Biochemist: The site on this target, a peptide ABC transporter ATP-binding protein from Bacillota, mixes greasy side chains with charged ones. How does a binder cover the first kind without stranding the second away from water? We start from a 64-residue minibinder that meets the site with two helices.

The target sequence is: MIKLKNISKKFKERVVLNNLSIEISKGDMICIMGRSGAGKSTLLNILGLLDTADSGVYEYNNKEIDSGNESLKAKLRRDKIGFVVQTYALINQKKVFDNIALPLYFKRKNKREIKQLVESISRKIGIFELLNKYPYELSGGECQRVAIARALIREPDIILADEPTGALDEETEKEILTLFEKLNKQGVAILIVTHNQMIADVCKTVYLMSEGKIAQLK

The starting binder is: GILERLNQAMETLFDLAYYYKELKLDRRKKGNYREAEIAEAILDQLETEFYRVYWAYIEAAKAQ

Here is the predicted structure of the unmutated complex.
């Protein structure tokens, strides 16, 4: 699915990624552990085509992605990559329905098609009854379920998650992790960057990131 | 602050996308296919701008 081959990234004098290689395959559930500043967010941004490595190769489905091809990168980001972040990134003045529907408004689907898709995913995620509420009326766990539904609505190949439970209490965290496991069993690849050992325990593959490199722990 | 301003920008871009989506659909229903194509081109640009603001929001939120 995604392969990074010998990627390096430097900001001014600081080496953040140092000849790093990683492969993500269909159905993977990967955790990247490491302390703050180890390069996890930089790696996630490069995987998500939000940033470009200084050297090395990015392959998507065994085809090299030219770092200068902004049109192809934008298409892959919106069609194939879902993002889930600690802060949810919901539009505060829009209803849950609209937050989930947003990626579909850029497509040729009509109002009826959009409604059907949003209602379908909202039932799957367990938030159908929240569709007419606003983000400020929701718990953190409910906000994160909305963000996950939005990430899934275009049927991505992979979810990239940055500390997706970092703002949640332990019980709510377990509920969100159970949701990720369910989605992974349905074939969605998931990669999570985190400090949280509970997340690492749930993932099939765990890497430790240190000094711009990764080492597999399980 | 910056997160509030970026969130407001996302709201504005969403409202514009909704407006041009409705315009495109209306013009297609009426057989005004050239006007619908113009609205679609604007939607493509709005998608690009929306995701630029969205990722700026994500990065600003991580910097807290």
């Amino acid at each position: 699915m995604i392969k990074l081959k010998n990627i390096s990234k430097k900001f001014k004098e600081r080496v953040v990624l140092n000849n790093l290689s990683i492969e993500i395959s269909k159905g993977d559930m990967i955790c990247i552990m490491g302390r703050s500043g180890a390069g996890k967010s930089t790696l996630l941004n490069i995987l998500g085509l939000l940033d470009t490595a200084d050297s090395g190769v990015y392959e998507y489905n065994n085809k090299e992605i030219d770092s200068g091809n902004e049109s192809l990168k934008a298409k892959l980001r919106r069609d194939k990559i879902g993002f889930v972040v600690q802060t949810y990134a919901l539009i505060n003045q829009k209803k849950v329905f609209d937050n989930i529907a947003l990626p579909l408004y850029f497509k040729r689907k009509n109002k009826r098609e959009i409604k059907q898709l949003v209602e379908s995913i909202s039932r799957k995620i367990g938030i159908f009854e929240l569709l007419n509420k606003y983000p400020y009326e929701l718990s953190g766990g409910e906000c994160q379920r909305v963000a996950i539904a939005r990430a899934l609505i275009r049927e991505p190949d992979i979810i990239l998650a940055d500390e997706p439970t970092g703002a949640l209490d332990e019980e709510t965290e377990k509920e969100i992790l159970t949701l990720f496991e369910k989605l992974n069993k349905q074939g969605v690849a998931i990669l999570i960057v985190t400090h949280n050992q509970m997340i690492a325990d749930v993932c099939k593959t765990v890497y430790l990131m240190s000094e711009g490199k990764i080492a597999q722990l399980k | 602050g910056i997160l509030e301003r970026l969130n407001q920008a996302m709201e504005t871009l969403f409202d514009l996308a909704y407006y041009y989506k409705e315009l495109k659909l209306d013009r297609r229903k009426k057989g005004n296919y050239r006007e619908a194509e113009i609205a679609e081109a604007i939607l493509d640009q709005l998608e690009t701008e929306f995701y630029r603001v969205y990722w700026a929001y994500i990065e600003a939120a991580k910097a807290q």

Structural biologist: We can approach that by comparing variants. Nothing here is measured; structures and outcomes alike are computed predictions. Each round makes one swap in the parent, meaning the best design so far.

Biochemist: Is the L46F variant better, worse or the same as the starting design for binding the target?

Structural biologist: Worse, by prediction. Leu46, on the binder's second helix, only grazes the target's Phe106, and phenylalanine in its place finds no lasting contact with the target. An aromatic neighbour may invite ring stacking, but this position seems poorly placed for it. The starting design remains the parent.

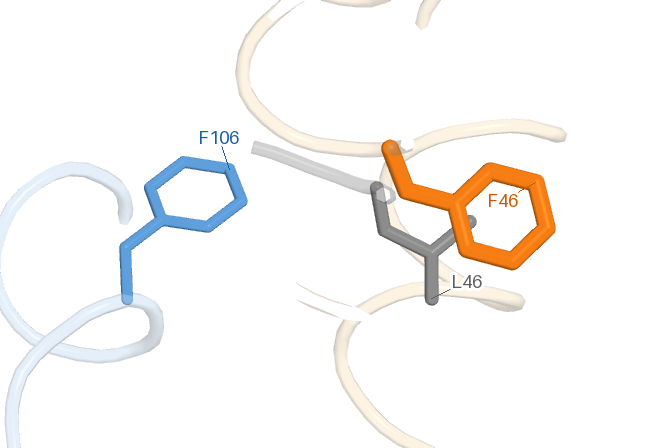
The L46F swap near target Phe106, with the old side chain in gray, the new one in orange and the target residue in blue. Throughout, dashed lines are the polar contacts of just the one model drawn; the description keeps to bonds found in a majority of the models.

Biochemist: What verdict would you give E11M?

Structural biologist: Unfavourable; predicted binding goes down. Glu11, on the binder's first helix, lies against the target's Ile91 and Gln93, and methionine touches the same residues, so the contacts alone don't explain the loss. Possibly this spot prefers a polar side chain to a greasy one. The swap is dropped.

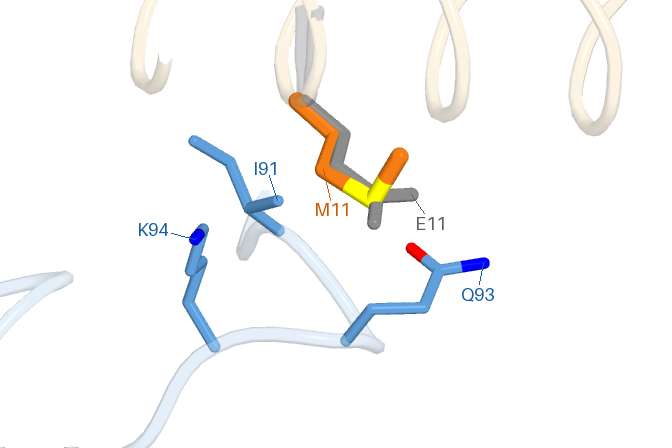
The E11M swap with target Ile91, Gln93 and Lys94.

Biochemist: Might the Y54F variant be expected to bind more poorly?

Structural biologist: No; it is predicted to bind better. Tyr54, on the binder's second helix, rests on the target's Ala89. Phenylalanine keeps that contact and also settles against the target's Arg150. The side chains differ only by a hydroxyl, so I infer that the ring fits more comfortably without it. Y54F goes into the parent.

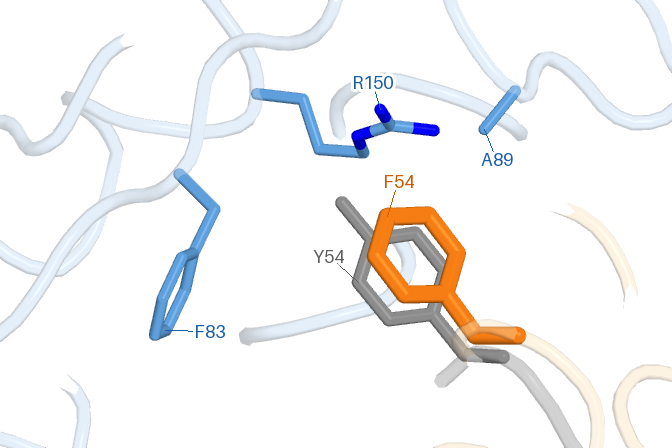
The Y54F swap among target Phe83, Ala89 and Arg150.

Biochemist: How would binding shift if that parent took on E11N?

Structural biologist: It would probably strengthen, according to the model. Like glutamate, asparagine lies against the target's Ile91 and Gln93, but it adds hydrogen bonds to Gln93 and Lys94. Its shorter, neutral amide can both donate and accept such bonds. Since methionine fares worse than glutamate here, well-placed polar groups seem to matter more than greasy contact. The parent now carries E11N as well as Y54F.

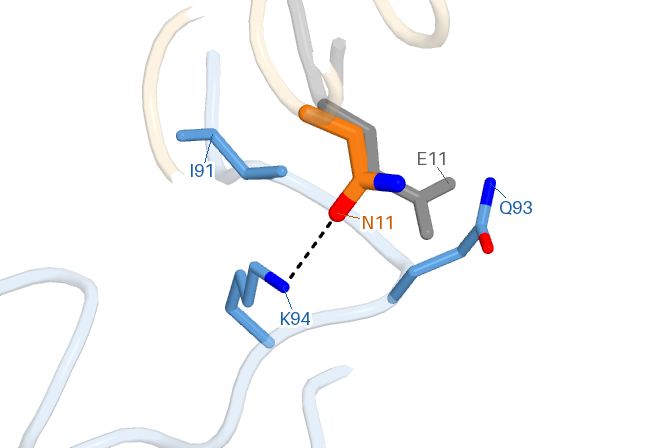
The E11N swap beside target Ile91, Gln93 and Lys94.

Biochemist: Help me understand the effect of F50W on how well the binder recognises the target.

Structural biologist: Predicted recognition looks essentially the same. Phe50, on the binder's second helix, sits against the target's hydrophobic Ile91 and Leu102, and the larger tryptophan reaches no new partner. Elsewhere, binder Lys24 gains a hydrogen bond to the backbone of target Lys107, without evident benefit. The parent keeps Phe50.

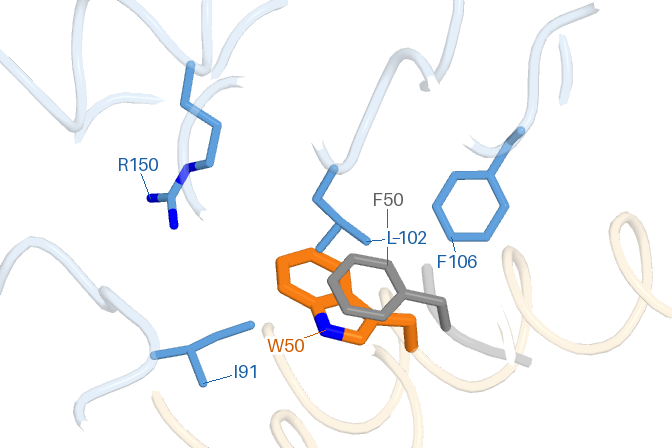
The F50W swap with target Ile91, Leu102, Phe106 and Arg150.

Biochemist: Is Y51E better, worse or the same as the parent?

Structural biologist: Far better, in the prediction. Tyr51, on the binder's second helix, leans on the target's Arg78 and Phe106. Glutamate gives up Phe106, stays against Arg78 and forms salt bridges with the target's Arg77 and Arg78. Binder Thr48 also picks up a hydrogen bond to Arg78. Adjacent arginines concentrate positive charge, and a carboxylate probably suits them much better than an aromatic ring does. Y51E joins Y54F and E11N in the parent.

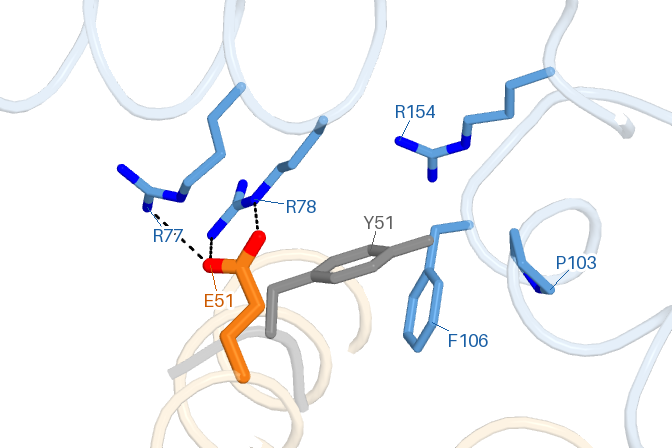
The Y51E swap with target Arg77, Arg78, Phe106 and Arg154.

Biochemist: What is your verdict on F14V?

Structural biologist: Neutral; computed binding is flat. Phe14, on the binder's first helix, spreads across the target's Ile91, Lys94, Asp98, Leu102 and Tyr105. Valine, though much smaller, retains all but Asp98.

There are trades elsewhere too. Binder Lys21 gains a hydrogen bond to the backbone of target Lys109, and binder Lys24 and Leu25 come against target Arg108. Meanwhile, binder Glu40 loses its salt bridge to Arg108, and binder Leu43 leaves target Phe106. These shifts may offset one another, but the full ring appears dispensable. The parent is unchanged.

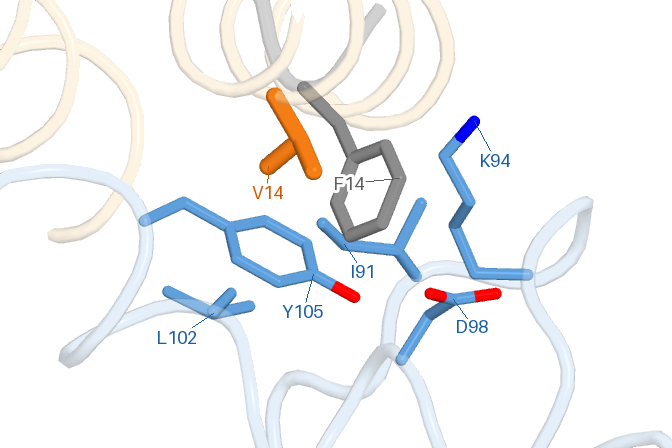
The F14V swap among target Ile91, Lys94, Asp98, Leu102 and Tyr105.

Biochemist: Might E47K be expected to bind the target more poorly?

Structural biologist: Yes, far poorer binding is expected. Glu47, on the binder's second helix, touches the target's Arg78 and Phe106 and forms salt bridges with its Arg78 and Arg154. Lysine retains only the Phe106 contact. The likely cause of the drop is that attraction gives way to a positive charge facing positive arginines.

Binder Thr48 also loses its hydrogen bond to Arg78, while binder Lys21 and Trp55 part from target Ile114 and Val85, respectively. A new hydrogen bond from Lys21 to the backbone of target Lys109 does not make up the difference. Glu47 stays.

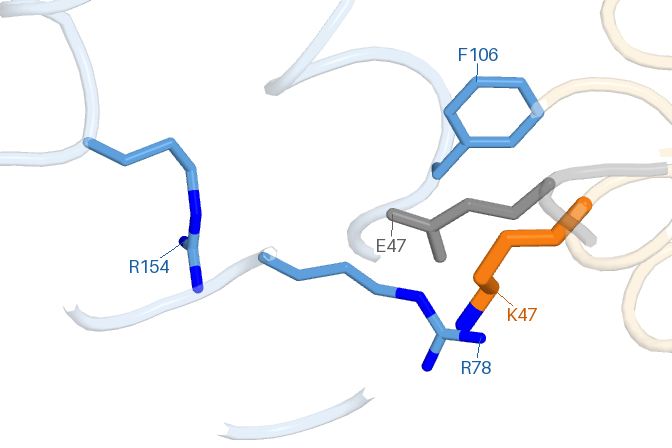
The E47K swap beside target Arg78, Phe106 and Arg154.

Biochemist: How would binding shift with R28E?

Structural biologist: It would probably not shift, by the model's account. Arg28, on the binder's first helix, sits near the like charge of target Arg108, and glutamate turns that into a salt bridge. However, binder Glu40 loses its own bridge to Arg108, and binder Leu43 comes away from target Phe106. The arginine may simply be exchanging partners, which would leave little net gain. The swap is not carried forward.

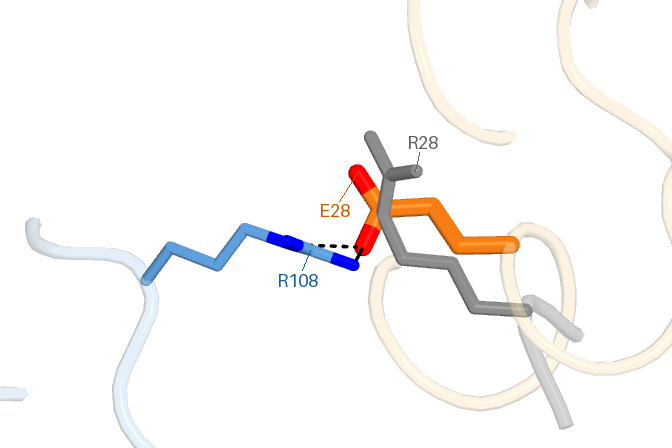
The R28E swap next to target Arg108.

Biochemist: What does F54W do to recognition of the target?

Structural biologist: Recognition looks much the same in the prediction. Tryptophan preserves the contacts of binder Phe54 with target Ala89 and Arg150, reaches target Phe83 and hydrogen bonds to the Ala89 backbone. There appears to be room for a larger ring, even one with a polar group, so tyrosine's drawback may lie in where its hydroxyl points. Why the added contacts bring no gain is unclear. The parent keeps Phe54.

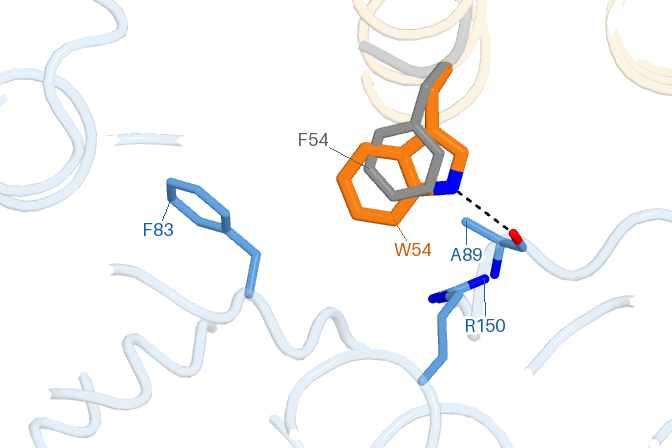
The F54W swap among target Phe83, Ala89 and Arg150.

Biochemist: Does I58R bind better than the parent, worse or the same?

Structural biologist: About the same, as modelled. Ile58, on the binder's second helix, nestles against the target's Val85 and Ala89. Arginine keeps Val85, loses Ala89, and adds a hydrogen bond to target Asn45 and a salt bridge to target Asp162. Binder Lys62 gains a hydrogen bond to target Ser41, while binder Trp55 loses touch with Val85. Polar groups must shed water to pair up, so the new bonds may only repay that cost and the lost packing. Ile58 remains.

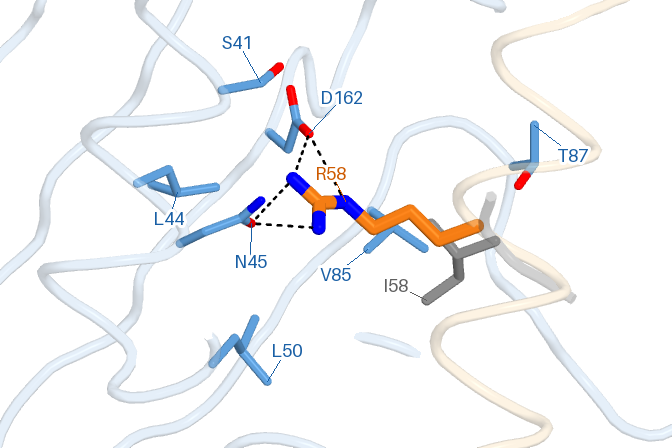
The I58R swap with target Ser41, Asn45, Val85 and Asp162.

Biochemist: What verdict does K24S get?

Structural biologist: Neutral; expected binding holds level. Lys24, on the binder's first helix, merely brushes the target's Lys107 and Arg108, and serine only brushes Arg108. Binder Lys21 and Glu40 now lie against Arg108, and Lys21 hydrogen bonds to the backbone of target Lys109. Position 24 seems peripheral, with little to lose from a shorter side chain. The parent stays as it is.

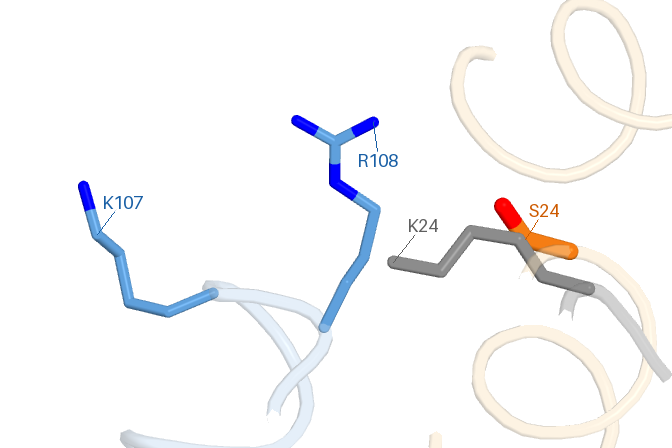
The K24S swap near target Lys107 and Arg108.

Biochemist: Would you expect poorer binding from L43S?

Structural biologist: Yes, poorer binding is predicted. Leu43, on the binder's second helix, lies against the target's Phe106, whereas small, polar serine holds no stable contact. Binder Phe14 picks up Phe106 but lets go of target Ile91 and Asp98, and binder Lys21 loses target Ile114. The Leu43 contact also disappears with F14V and R28E at no clear cost, so that loss alone is an unlikely explanation. Leucine's bulk may also support the surrounding packing. The parent keeps it.

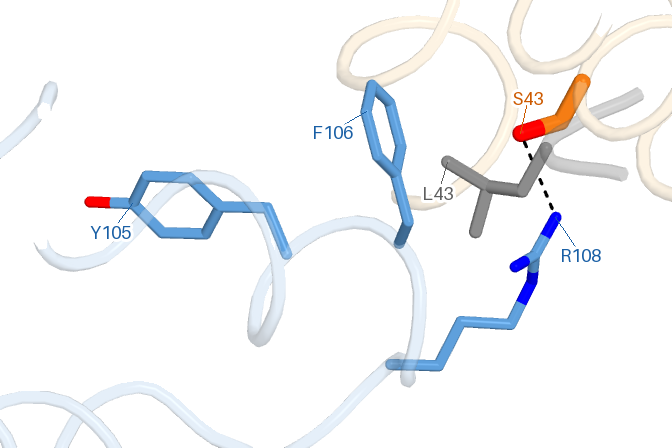
The L43S swap with target Tyr105, Phe106 and Arg108.

Biochemist: How would binding move if the binder took on F50Y?

Structural biologist: Predicted binding would hardly move. Tyrosine keeps the contact of binder Phe50 with target Leu102 but loses target Ile91, and binder Ile58 slips off target Ala89. Taken with F50W, this suggests that the position tolerates different aromatic rings. A hydroxyl that seems costly at position 54 is acceptable here. Phe50 is retained.

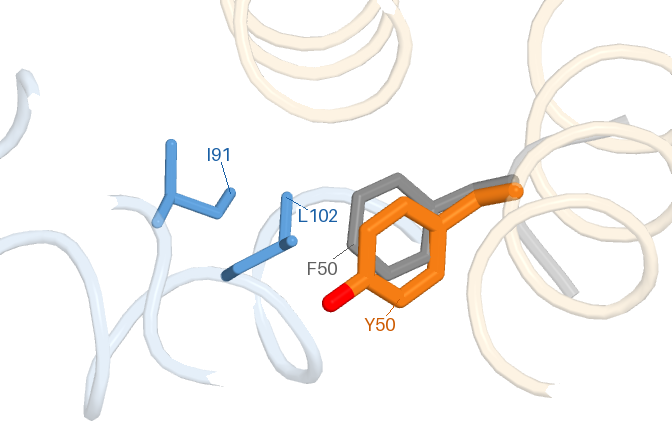
The F50Y swap beside target Ile91 and Leu102.

Biochemist: How does F14H affect the binder's recognition of the target?

Structural biologist: Modelled recognition is essentially unchanged. Histidine covers the same target residues as binder Phe14, namely Ile91, Lys94, Asp98, Leu102 and Tyr105, and adds a hydrogen bond to the Asp98 backbone. Binder Ala17 gains contact with Tyr105, while binder Glu40 loses its salt bridge to target Arg108. The patch is part greasy and part polar, which may be why phenylalanine, valine and histidine serve about equally. The swap is not taken up.

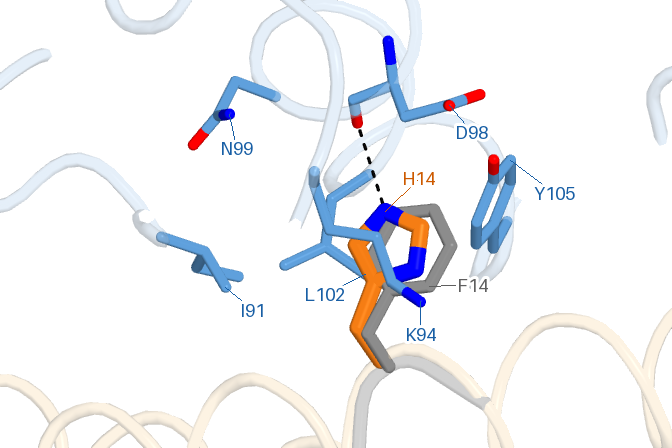
The F14H swap among target Ile91, Lys94, Asp98, Leu102 and Tyr105.

Biochemist: Which design ranks best overall?

Structural biologist: The one carrying E11N, Y51E and Y54F. It is predicted to bind far better than the start, and its interface is modelled with confidence.

Its sequence is: GILERLNQAMNTLFDLAYYYKELKLDRRKKGNYREAEIAEAILDQLETEFERVFWAYIEAAKAQ

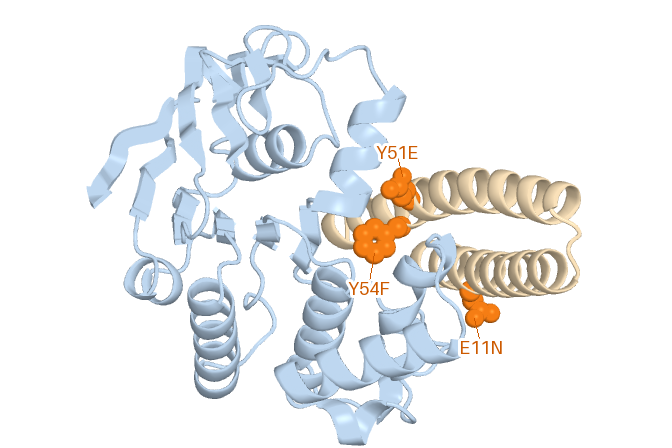
The whole final complex, with the target in pale blue, the binder in pale orange and the side chains that differ from the start as orange spheres.

Biochemist: So what does this target want from a binder?

Structural biologist: Above all, the predictions favor glutamates at binder positions 47 and 51, facing the cluster of target Arg77, Arg78 and Arg154. They also favor a short amide at position 11 for hydrogen bonding to target Gln93 and Lys94, phenylalanine or tryptophan at 54 against target Ala89 and Arg150, and leucine's hydrophobic bulk at 43 beside target Phe106.

There is more freedom at position 50, where each aromatic tried serves, and at 14, 24, 28 and 58. Binder Asn7, Asp15, Trp55 and Lys62 also line the modelled interface, though no round tests them.

The predictions argue most strongly against a positive charge at 47, and also against tyrosine at 51 or 54, methionine at 11, serine at 43 and phenylalanine at 46. They give no automatic reward for an extra salt bridge or hydrogen bond, so each is best weighed against the contacts it displaces.